Scientist: The target is homoserine kinase from Eubacteriales.

Target sequence: MNKFRYIDRDILCKYDLSEEFFAKLSLEIEDIIPLRKVFVLLTNEGKKILKLIDSSEERILFINEALNYIYKEYNDVLSYYVNKDGKIVHHFRENTYVLLDMIEGREATFTNPIEIEMCAKSIANMHKASKGIFNKLNGDIVKGNLGEYLPYQFNKAKEDLDNIKEYVKRFRHKDEFDKIFLENVDNNIYQIQKAIELLAMCEYNSMLEDFNKRVLCHNDLAHHNFIIDGDRVKIIDFDYCKIDTRAVDVANYVIRVIKNSYYDISKFKLVLDSYNSIEKLSKQEIKLIYSIISFPRDFVTIVRDYYYKQKKWDYEVFLNRLNDKISNENYRKDLIENFIVEMNQYFY

Starting minibinder: MSEEEKKELEKQLREALKIFKEKAKEAKKRIEERKAKGETPKSEKENKKDEKQYKRYLRYQAAARYYIKGLQDPEKSDQYAELAALALVVYRD

Backbone model:
Amino acid sequence: MNKFRYIDRDILCKYDLSEEFFAKLSLEIEDIIPLRKVFVLLTNEGKKILKLIDSSEERILFINEALNYIYKEYNDVLSYYVNKDGKIVHHFRENTYVLLDMIEGREATFTNPIEIEMCAKSIANMHKASKGIFNKLNGDIVKGNLGEYLPYQFNKAKEDLDNIKEYVKRFRHKDEFDKIFLENVDNNIYQIQKAIELLAMCEYNSMLEDFNKRVLCHNDLAHHNFIIDGDRVKIIDFDYCKIDTRAVDVANYVIRVIKNSYYDISKFKLVLDSYNSIEKLSKQEIKLIYSIISFPRDFVTIVRDYYYKQKKWDYEVFLNRLNDKISNENYRKDLIENFIVEMNQYFY
Amino acid sequence: MSEEEKKELEKQLREALKIFKEKAKEAKKRIEERKAKGETPKSEKENKKDEKQYKRYLRYQAAARYYIKGLQDPEKSDQYAELAALALVVYRD
Repeated sequence: MNKFRYIDRDILCKYDLSEEFFAKLSLEIEDIIPLRKVFVLLTNEGKKILKLIDSSEERILFINEALNYIYKEYNDVLSYYVNKDGKIVHHFRENTYVLLDMIEGREATFTNPIEIEMCAKSIANMHKASKGIFNKLNGDIVKGNLGEYLPYQFNKAKEDLDNIKEYVKRFRHKDEFDKIFLENVDNNIYQIQKAIELLAMCEYNSMLEDFNKRVLCHNDLAHHNFIIDGDRVKIIDFDYCKIDTRAVDVANYVIRVIKNSYYDISKFKLVLDSYNSIEKLSKQEIKLIYSIISFPRDFVTIVRDYYYKQKKWDYEVFLNRLNDKISNENYRKDLIENFIVEMNQYFY
Repeated sequence: MSEEEKKELEKQLREALKIFKEKAKEAKKRIEERKAKGETPKSEKENKKDEKQYKRYLRYQAAARYYIKGLQDPEKSDQYAELAALALVVYRD
């Protein structure tokens, strides 16, 4: 642990990273550079990322098996480094770590239409490469790593908002979050009901039964999980990946692209057009994407975070996040209403 | 989708179109009444809300007419029936 900056030493002490641990990695560590919640290791075998993981070893093995499966046809993903002993998972004290090779490049931006298109095509190629994965992996491993059942999730969200609404109405002294919540909850319950109805119209269960359309979904398609190097895009951070219908992943990517640009319909169409240039989405998949985007995910999430005590934030953080979601509500509604007349061009 | 189902969708769209026309007219009327009384910061804020509602219901009318026309086209009616059913969910108050 030579020549670390004093800031770096504070982080290393917090995670109790020592030469004993580094010896167990079977690598010669020349330097360590902290970067957010990972460490960049300068090693005799090049740069590695040491990543703390919260998931089980079984979950990591699923991710590794899934990435190995798609690598045959799509190799622009960041896979786990396998050390000389064949190990992927490294236990030290109370923590579990994985290693990854360092990827050169920069994070994508969703303000650049060219990069939106590049990332959409990369997602399509990843989904295409993962066709058949549901039947090819061990059934016990797959069973534990399926995507969520959307009809249940939408109904549970509606039930949660109804229950929270009744509790908040009984408060004698309402804070500002409570007041804004009560002003907006009925509209959001209604939007959930609409999303449930739209979901019922897309043959969702038939998509789940179509094993060729159950693919590896990344489930966290934020801009920082795409690394651009020239004409290539690598996808990183599969911590949330599941086997699911591909339309779920497309909807998640669309939301990440548009929610901070006033729900720009041209970016939504750019994603669909770019994805369709590699793998055409069926009309039922377009309807599913529309149902998912129609669901008020951000409002439901912040309300659950606050009232169910899911985060340890200061009150002002909760209030600011709620206000941000409310300030964008009309743009989301306009997108939903305006896209319905554009949807015709995507029905093949 | 059956021809009877398509006729039911068209009926529902025409009923919605009547409602959208009425709501647009009401919003326009409120704007005109406030302007006749003279503009204040408060009345200008309320007129911005009603102008948004007016434009919204004009869009809804255009969409309803779009789907009604599509349902009447023998070559396109099946595709437009699917879209019309979705639109009725989305535009419902």

All structures and binding effects here are computed predictions, not experimental measurements.

The first step makes the binder replacements L83K and R92Q. What happens?

Colleague: Binder L83 rests against target M343, N344 and F347, while R92 hydrogen-bonds to target Y190 and K194 and forms a salt bridge with E197. The variant ranks far lower and is dropped. It cannot be placed reliably on the target, so its contacts are unknown. Putting a charge into a greasy patch and removing a salt bridge could both contribute.

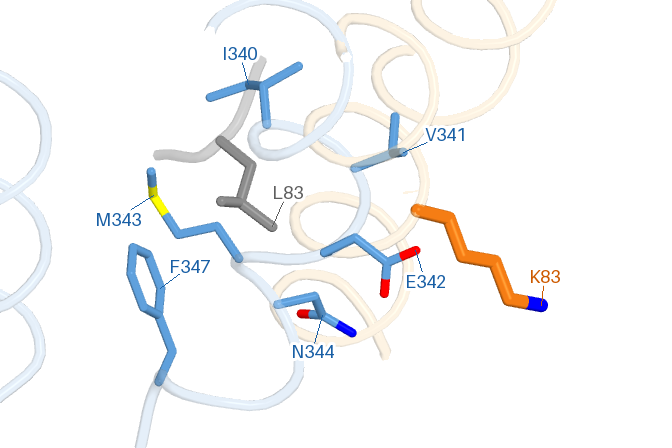
L83K is overlaid on the earlier pose, with the old side chain gray, the new one orange, and target residues including M343, N344 and F347 blue. Throughout, dashed lines are the polar contacts of just the one model drawn; the text counts only contacts that most of the models share.

Scientist: What about L83F, Y91F, R92Y and D93L together?

Colleague: Besides L83 and R92, this changes Y91, which touches target I340 and hydrogen-bonds to the E337 backbone, and D93, whose backbone bonds to target Y190. The set is predicted to diminish binding sharply, so we keep the starting design. F83 meets target K283, M343 and N344, and L93 meets K194, but F91 has no lasting contact and Y92 only grazes Y190. Losing the Y91 hydroxyl and the R92 charge probably loosens the binder's tail.

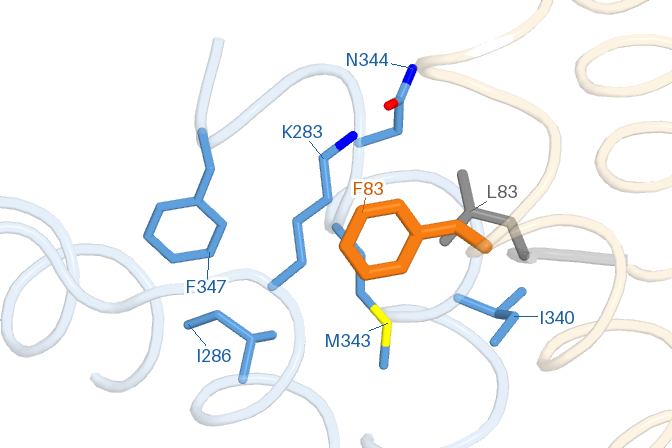
L83F is shown with target K283, M343, N344 and F347.

Scientist: And E82Q, V90I, Y91H and R92M?

Colleague: Binder E82 forms salt bridges with target K283 and K287, and V90 nestles among target L198, Y290, I336 and E337. Y91 and R92 make the bonds just described. This also ranks far lower and is discarded. No dependable pose emerges, but the lost charge pairs and crowding around position 90 are plausible causes.

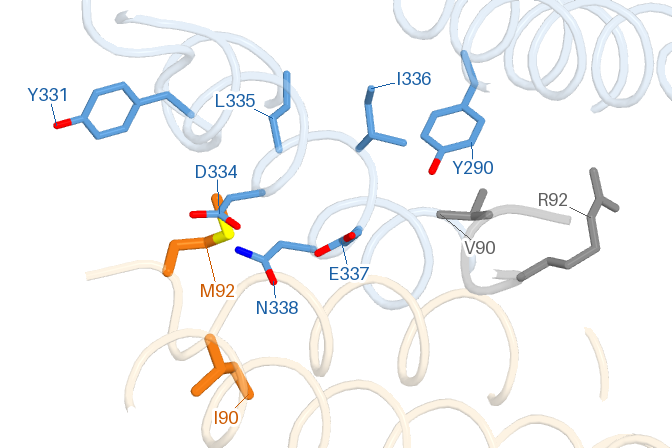
V90I and R92M are overlaid on the earlier pose near target Y290, I336 and E337.

Scientist: How do L83I and A85Q fare?

Colleague: Both sit on the binder's third helix, where L83 touches target M343, N344 and F347 and A85 brushes M201. The pair is predicted to boost binding and becomes the working design. I83 keeps those partners and adds target I340, while Q85 still only brushes M201. Binder A87 takes over from L86 against I340, and R92 loses its backbone bond to Y190. Isoleucine branches closer to the backbone than leucine and may fit this patch better, though neither replacement is tested alone.

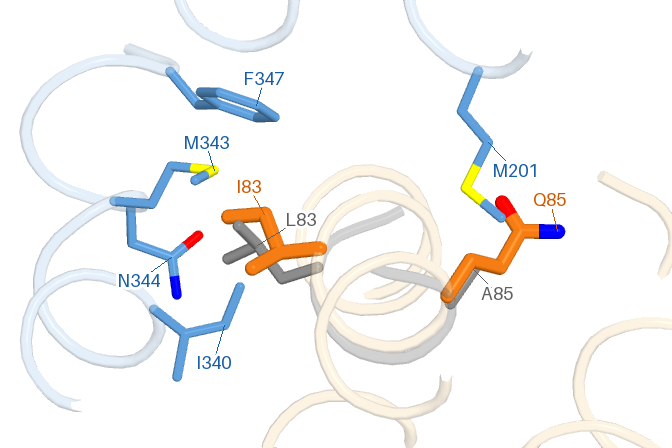
L83I and A85Q appear with target M201, I340, M343, N344 and F347.

Scientist: What does the step with K52E and V89P do?

Colleague: Binder K52, on the second helix, grazes target N330, and V89, on the third, lies against target K194, E197 and L198. The result ranks far below the working design, which stays. The model finds no convincing arrangement. Proline lacks the backbone hydrogen that a helix needs, so it may distort a stretch that makes many of the contacts.

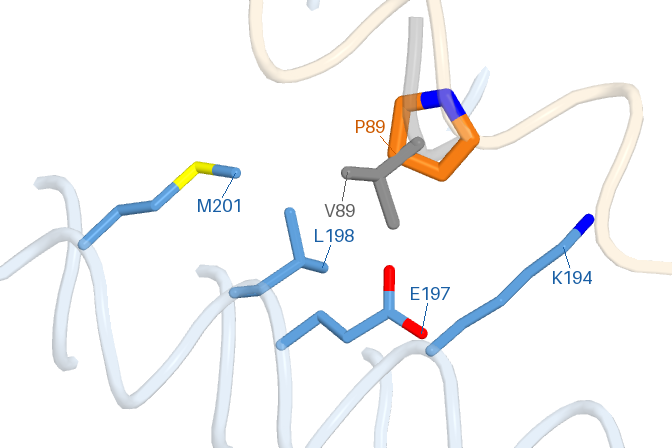
V89P is overlaid on the earlier pose beside target K194, E197, L198 and M201.

Scientist: Suppose the replacements are Q79L and A87Y?

Colleague: Binder Q79 hydrogen-bonds to the side chain and backbone of target N344 and touches F347, while A87 sits against target I340. Predicted binding is greatly diminished, and neither is kept. With no trustworthy pose, I can only infer the cause: leucine cannot make glutamine's hydrogen bonds, and tyrosine may be too large for alanine's space.

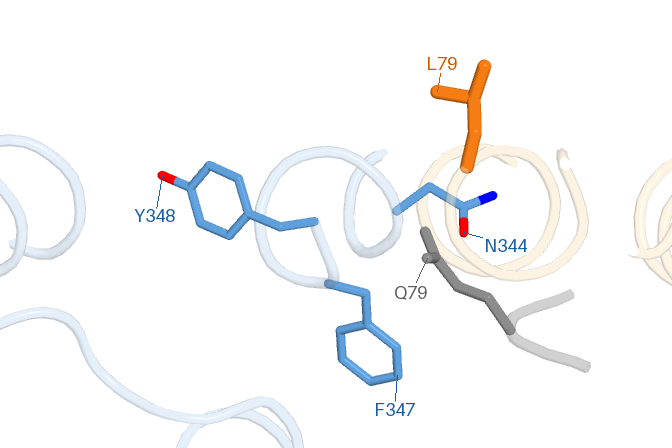
Q79L is overlaid on the earlier pose near target N344, F347 and Y348.

Scientist: And R56E with Q79V?

Colleague: Binder R56 forms salt bridges with target D334 and E337, and Q79 still holds N344. This pair ranks far lower too and is set aside. Its placement is uncertain, but glutamate facing two acidic residues would probably be repelled, and valine cannot replace the side-chain bonds to N344.

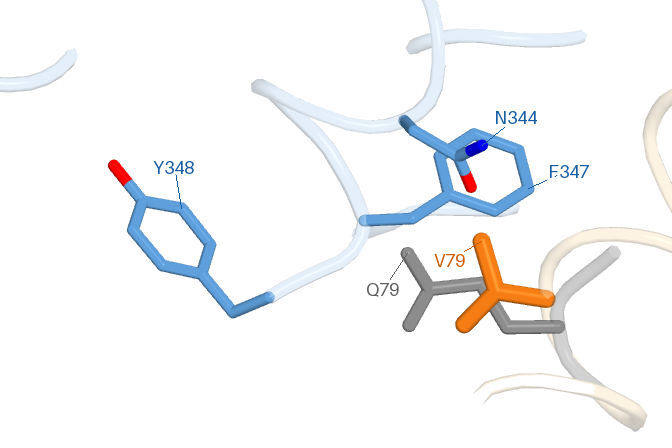
Q79V is overlaid on the earlier pose near target N344, F347 and Y348.

Scientist: What comes of A63Y and D93E?

Colleague: Binder A63, on the second helix, just reaches target V341, and the terminal D93 bonds through its backbone to target Y190. The variant ranks lower, so the working design stands. Y63 leans on V341 and hydrogen-bonds to target N338, and E93 keeps the backbone bond. Binder Q85 settles on M201, while L86 loses target K287. These contacts don't readily explain the decline.

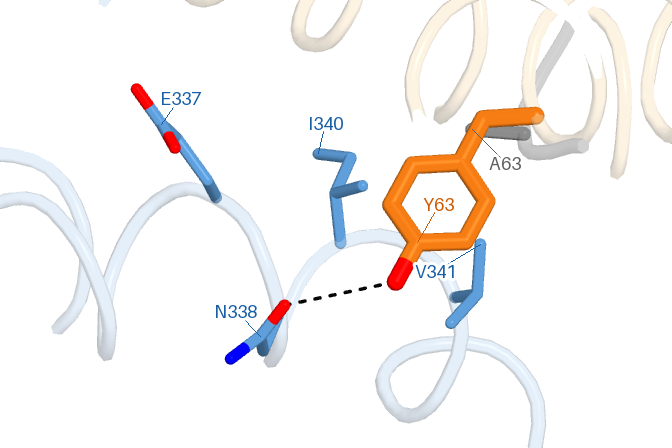
A63Y is shown with target E337, N338, I340 and V341.

Scientist: How about Y60R and Q79G?

Colleague: Binder Y60 rests on target E337 and hydrogen-bonds to it, while Q79 engages target N344 and F347. Together the replacements are predicted to boost binding, and both join the working design. R60 forms a salt bridge with E337. G79 gives up the N344 bonds and only skims F347 and Y348, but binder K76 now touches and hydrogen-bonds to target Y348, and binder Y67 packs against I340. Arginine probably suits the acidic surface. Glycine may let the neighboring loop approach in a way leucine and valine would not, although the two effects can't be separated.

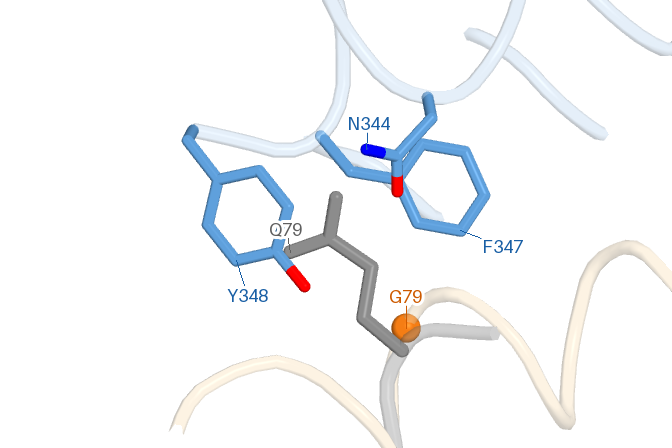
Q79G is shown with target N344, F347 and Y348.

Scientist: What happens with E32K and K52W?

Colleague: In the working design, neither binder E32, on the first helix, nor K52 touches the target consistently. The ranking is essentially unchanged, so the pair isn't adopted. K32 still has no partner, whereas W52 spreads over target N330, K333 and D334 and hydrogen-bonds to D334. Binder R56 gains packing against E337, and Q85 loses it against M201. Added contacts evidently need not improve predicted binding.

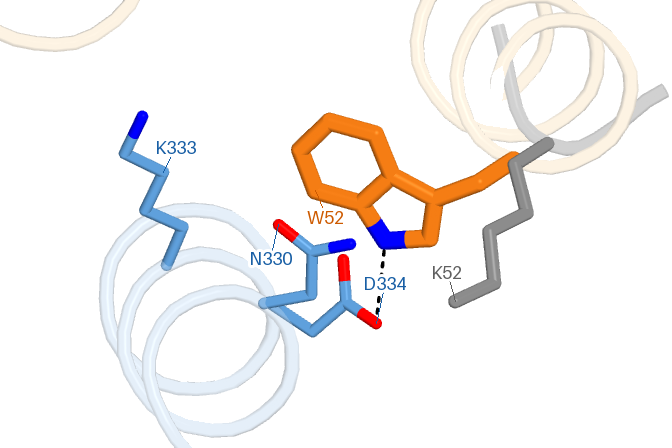
K52W is shown with target N330, K333 and D334.

Scientist: And the step combining R56K, R60I, G79K and Y91N?

Colleague: Binder R56 and R60 both pair with target E337, Y91 holds the E337 backbone and touches I340, and G79 skims target F347 and Y348. This combination is predicted to diminish binding severely and is rejected. It yields no reliable structure of the complex. Three replacements disturb partners of E337 at once, which seems a likely cause, though no single one can be blamed.

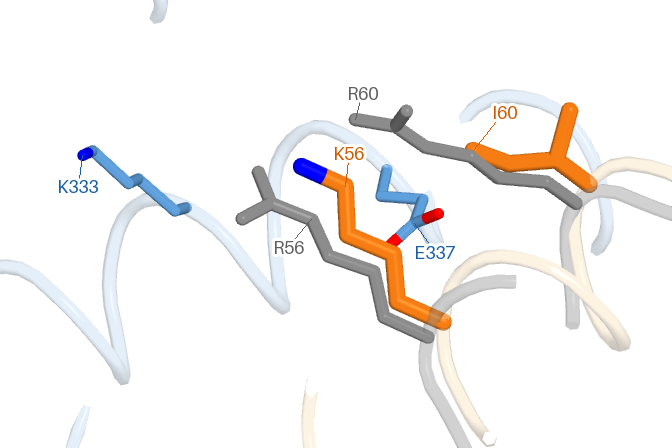
R56K and R60I are overlaid on the earlier pose beside target K333 and E337.

Scientist: Where do K18P, E39S, K49Q and K52W lead?

Colleague: Binder K18 is on the first helix, E39 in a loop, and K49 and K52 on the second helix, all without a stable target contact. This variant ranks higher and becomes the working design. Q49 hydrogen-bonds to target N330, and W52 again covers N330, K333 and D334, bonding to the last. Binder R56 also packs against E337, while P18 and S39 have no lasting partners. Since W52 brought no net gain alongside E32K, it may work together with Q49 to extend the interface. Indirect effects of P18 or S39 remain possible.

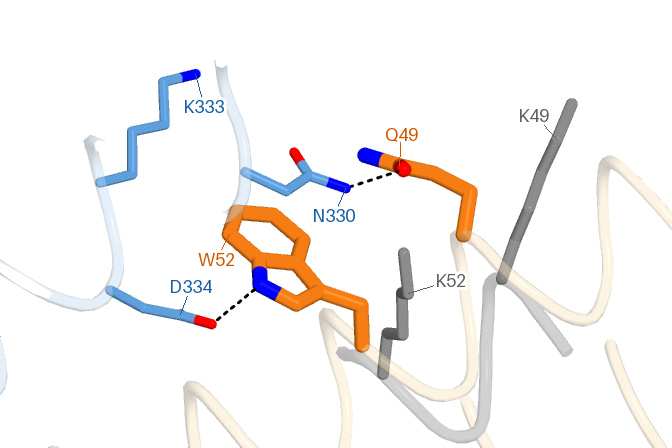
K52W and K49Q are shown with target N330, K333 and D334.

Scientist: What do I83M and V89D do?

Colleague: Binder I83 lies against target I340, M343, N344 and F347, and V89 against target K194, E197, L198 and M201. The pair ranks much lower and is not carried forward. M83 retains only I340 and F347, while D89 keeps M201 and makes a backbone bond to K194. Binder Y67, Y80 and L86 gain contacts, but Q49 and W52 both lose target N330. Aspartate is probably a poor match for greasy L198 and acidic E197, and flexible methionine may fill its site less snugly than isoleucine.

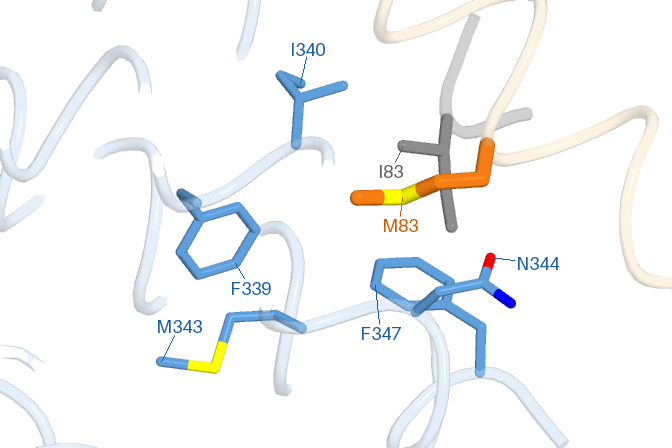
I83M is shown with target I340, M343, N344 and F347.

Scientist: Which design is best overall?

Colleague: The one carrying K18P, E39S, K49Q, K52W, Y60R, Q79G, L83I and A85Q. It ranks far higher than the start, and its interface is predicted with confidence.

Final sequence: MSEEEKKELEKQLREALPIFKEKAKEAKKRIEERKAKGSTPKSEKENKQDEWQYKRYLRRQAAARYYIKGLQDPEKSDGYAEIAQLALVVYRD

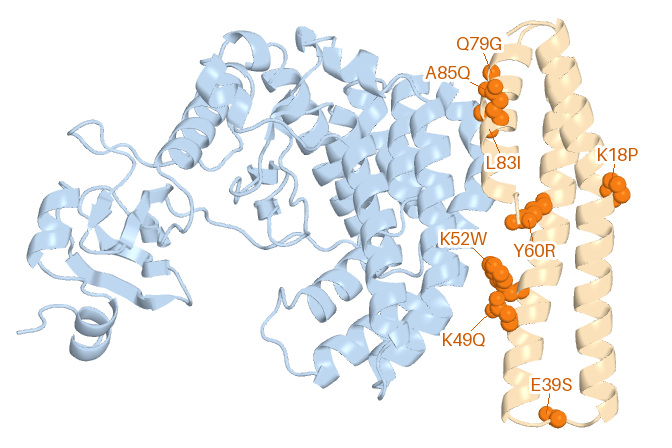
The whole final complex shows the target in pale blue and the binder in pale orange, with side chains that differ from the start as orange spheres.

Scientist: So what does this target want from a binder?

Colleague: The predictions favor a third helix with a compact, aliphatic face: binder I83 and A87 against the target patch around I340, and L86, V89 and V90 around target L198. Charged residues flank that face, with binder E82 meeting target K283 and K287, and R92 meeting E197. Tyrosine at 91 supplies a hydrogen bond to the E337 backbone.

On the second helix, they favor arginines at 56, 59 and 60 facing acidic target D334 and E337, Y67 against I340 and V341, and glutamine at 49 with tryptophan at 52 near N330. Glycine does well at 79, at least alongside R60.

The designs they disfavor put charge or proline into the aliphatic face, add bulk at 83, 87 or 90, or strip away the flanking salt bridges and the Y91 bond. Because every step changes several residues, each preference at a single position remains an inference.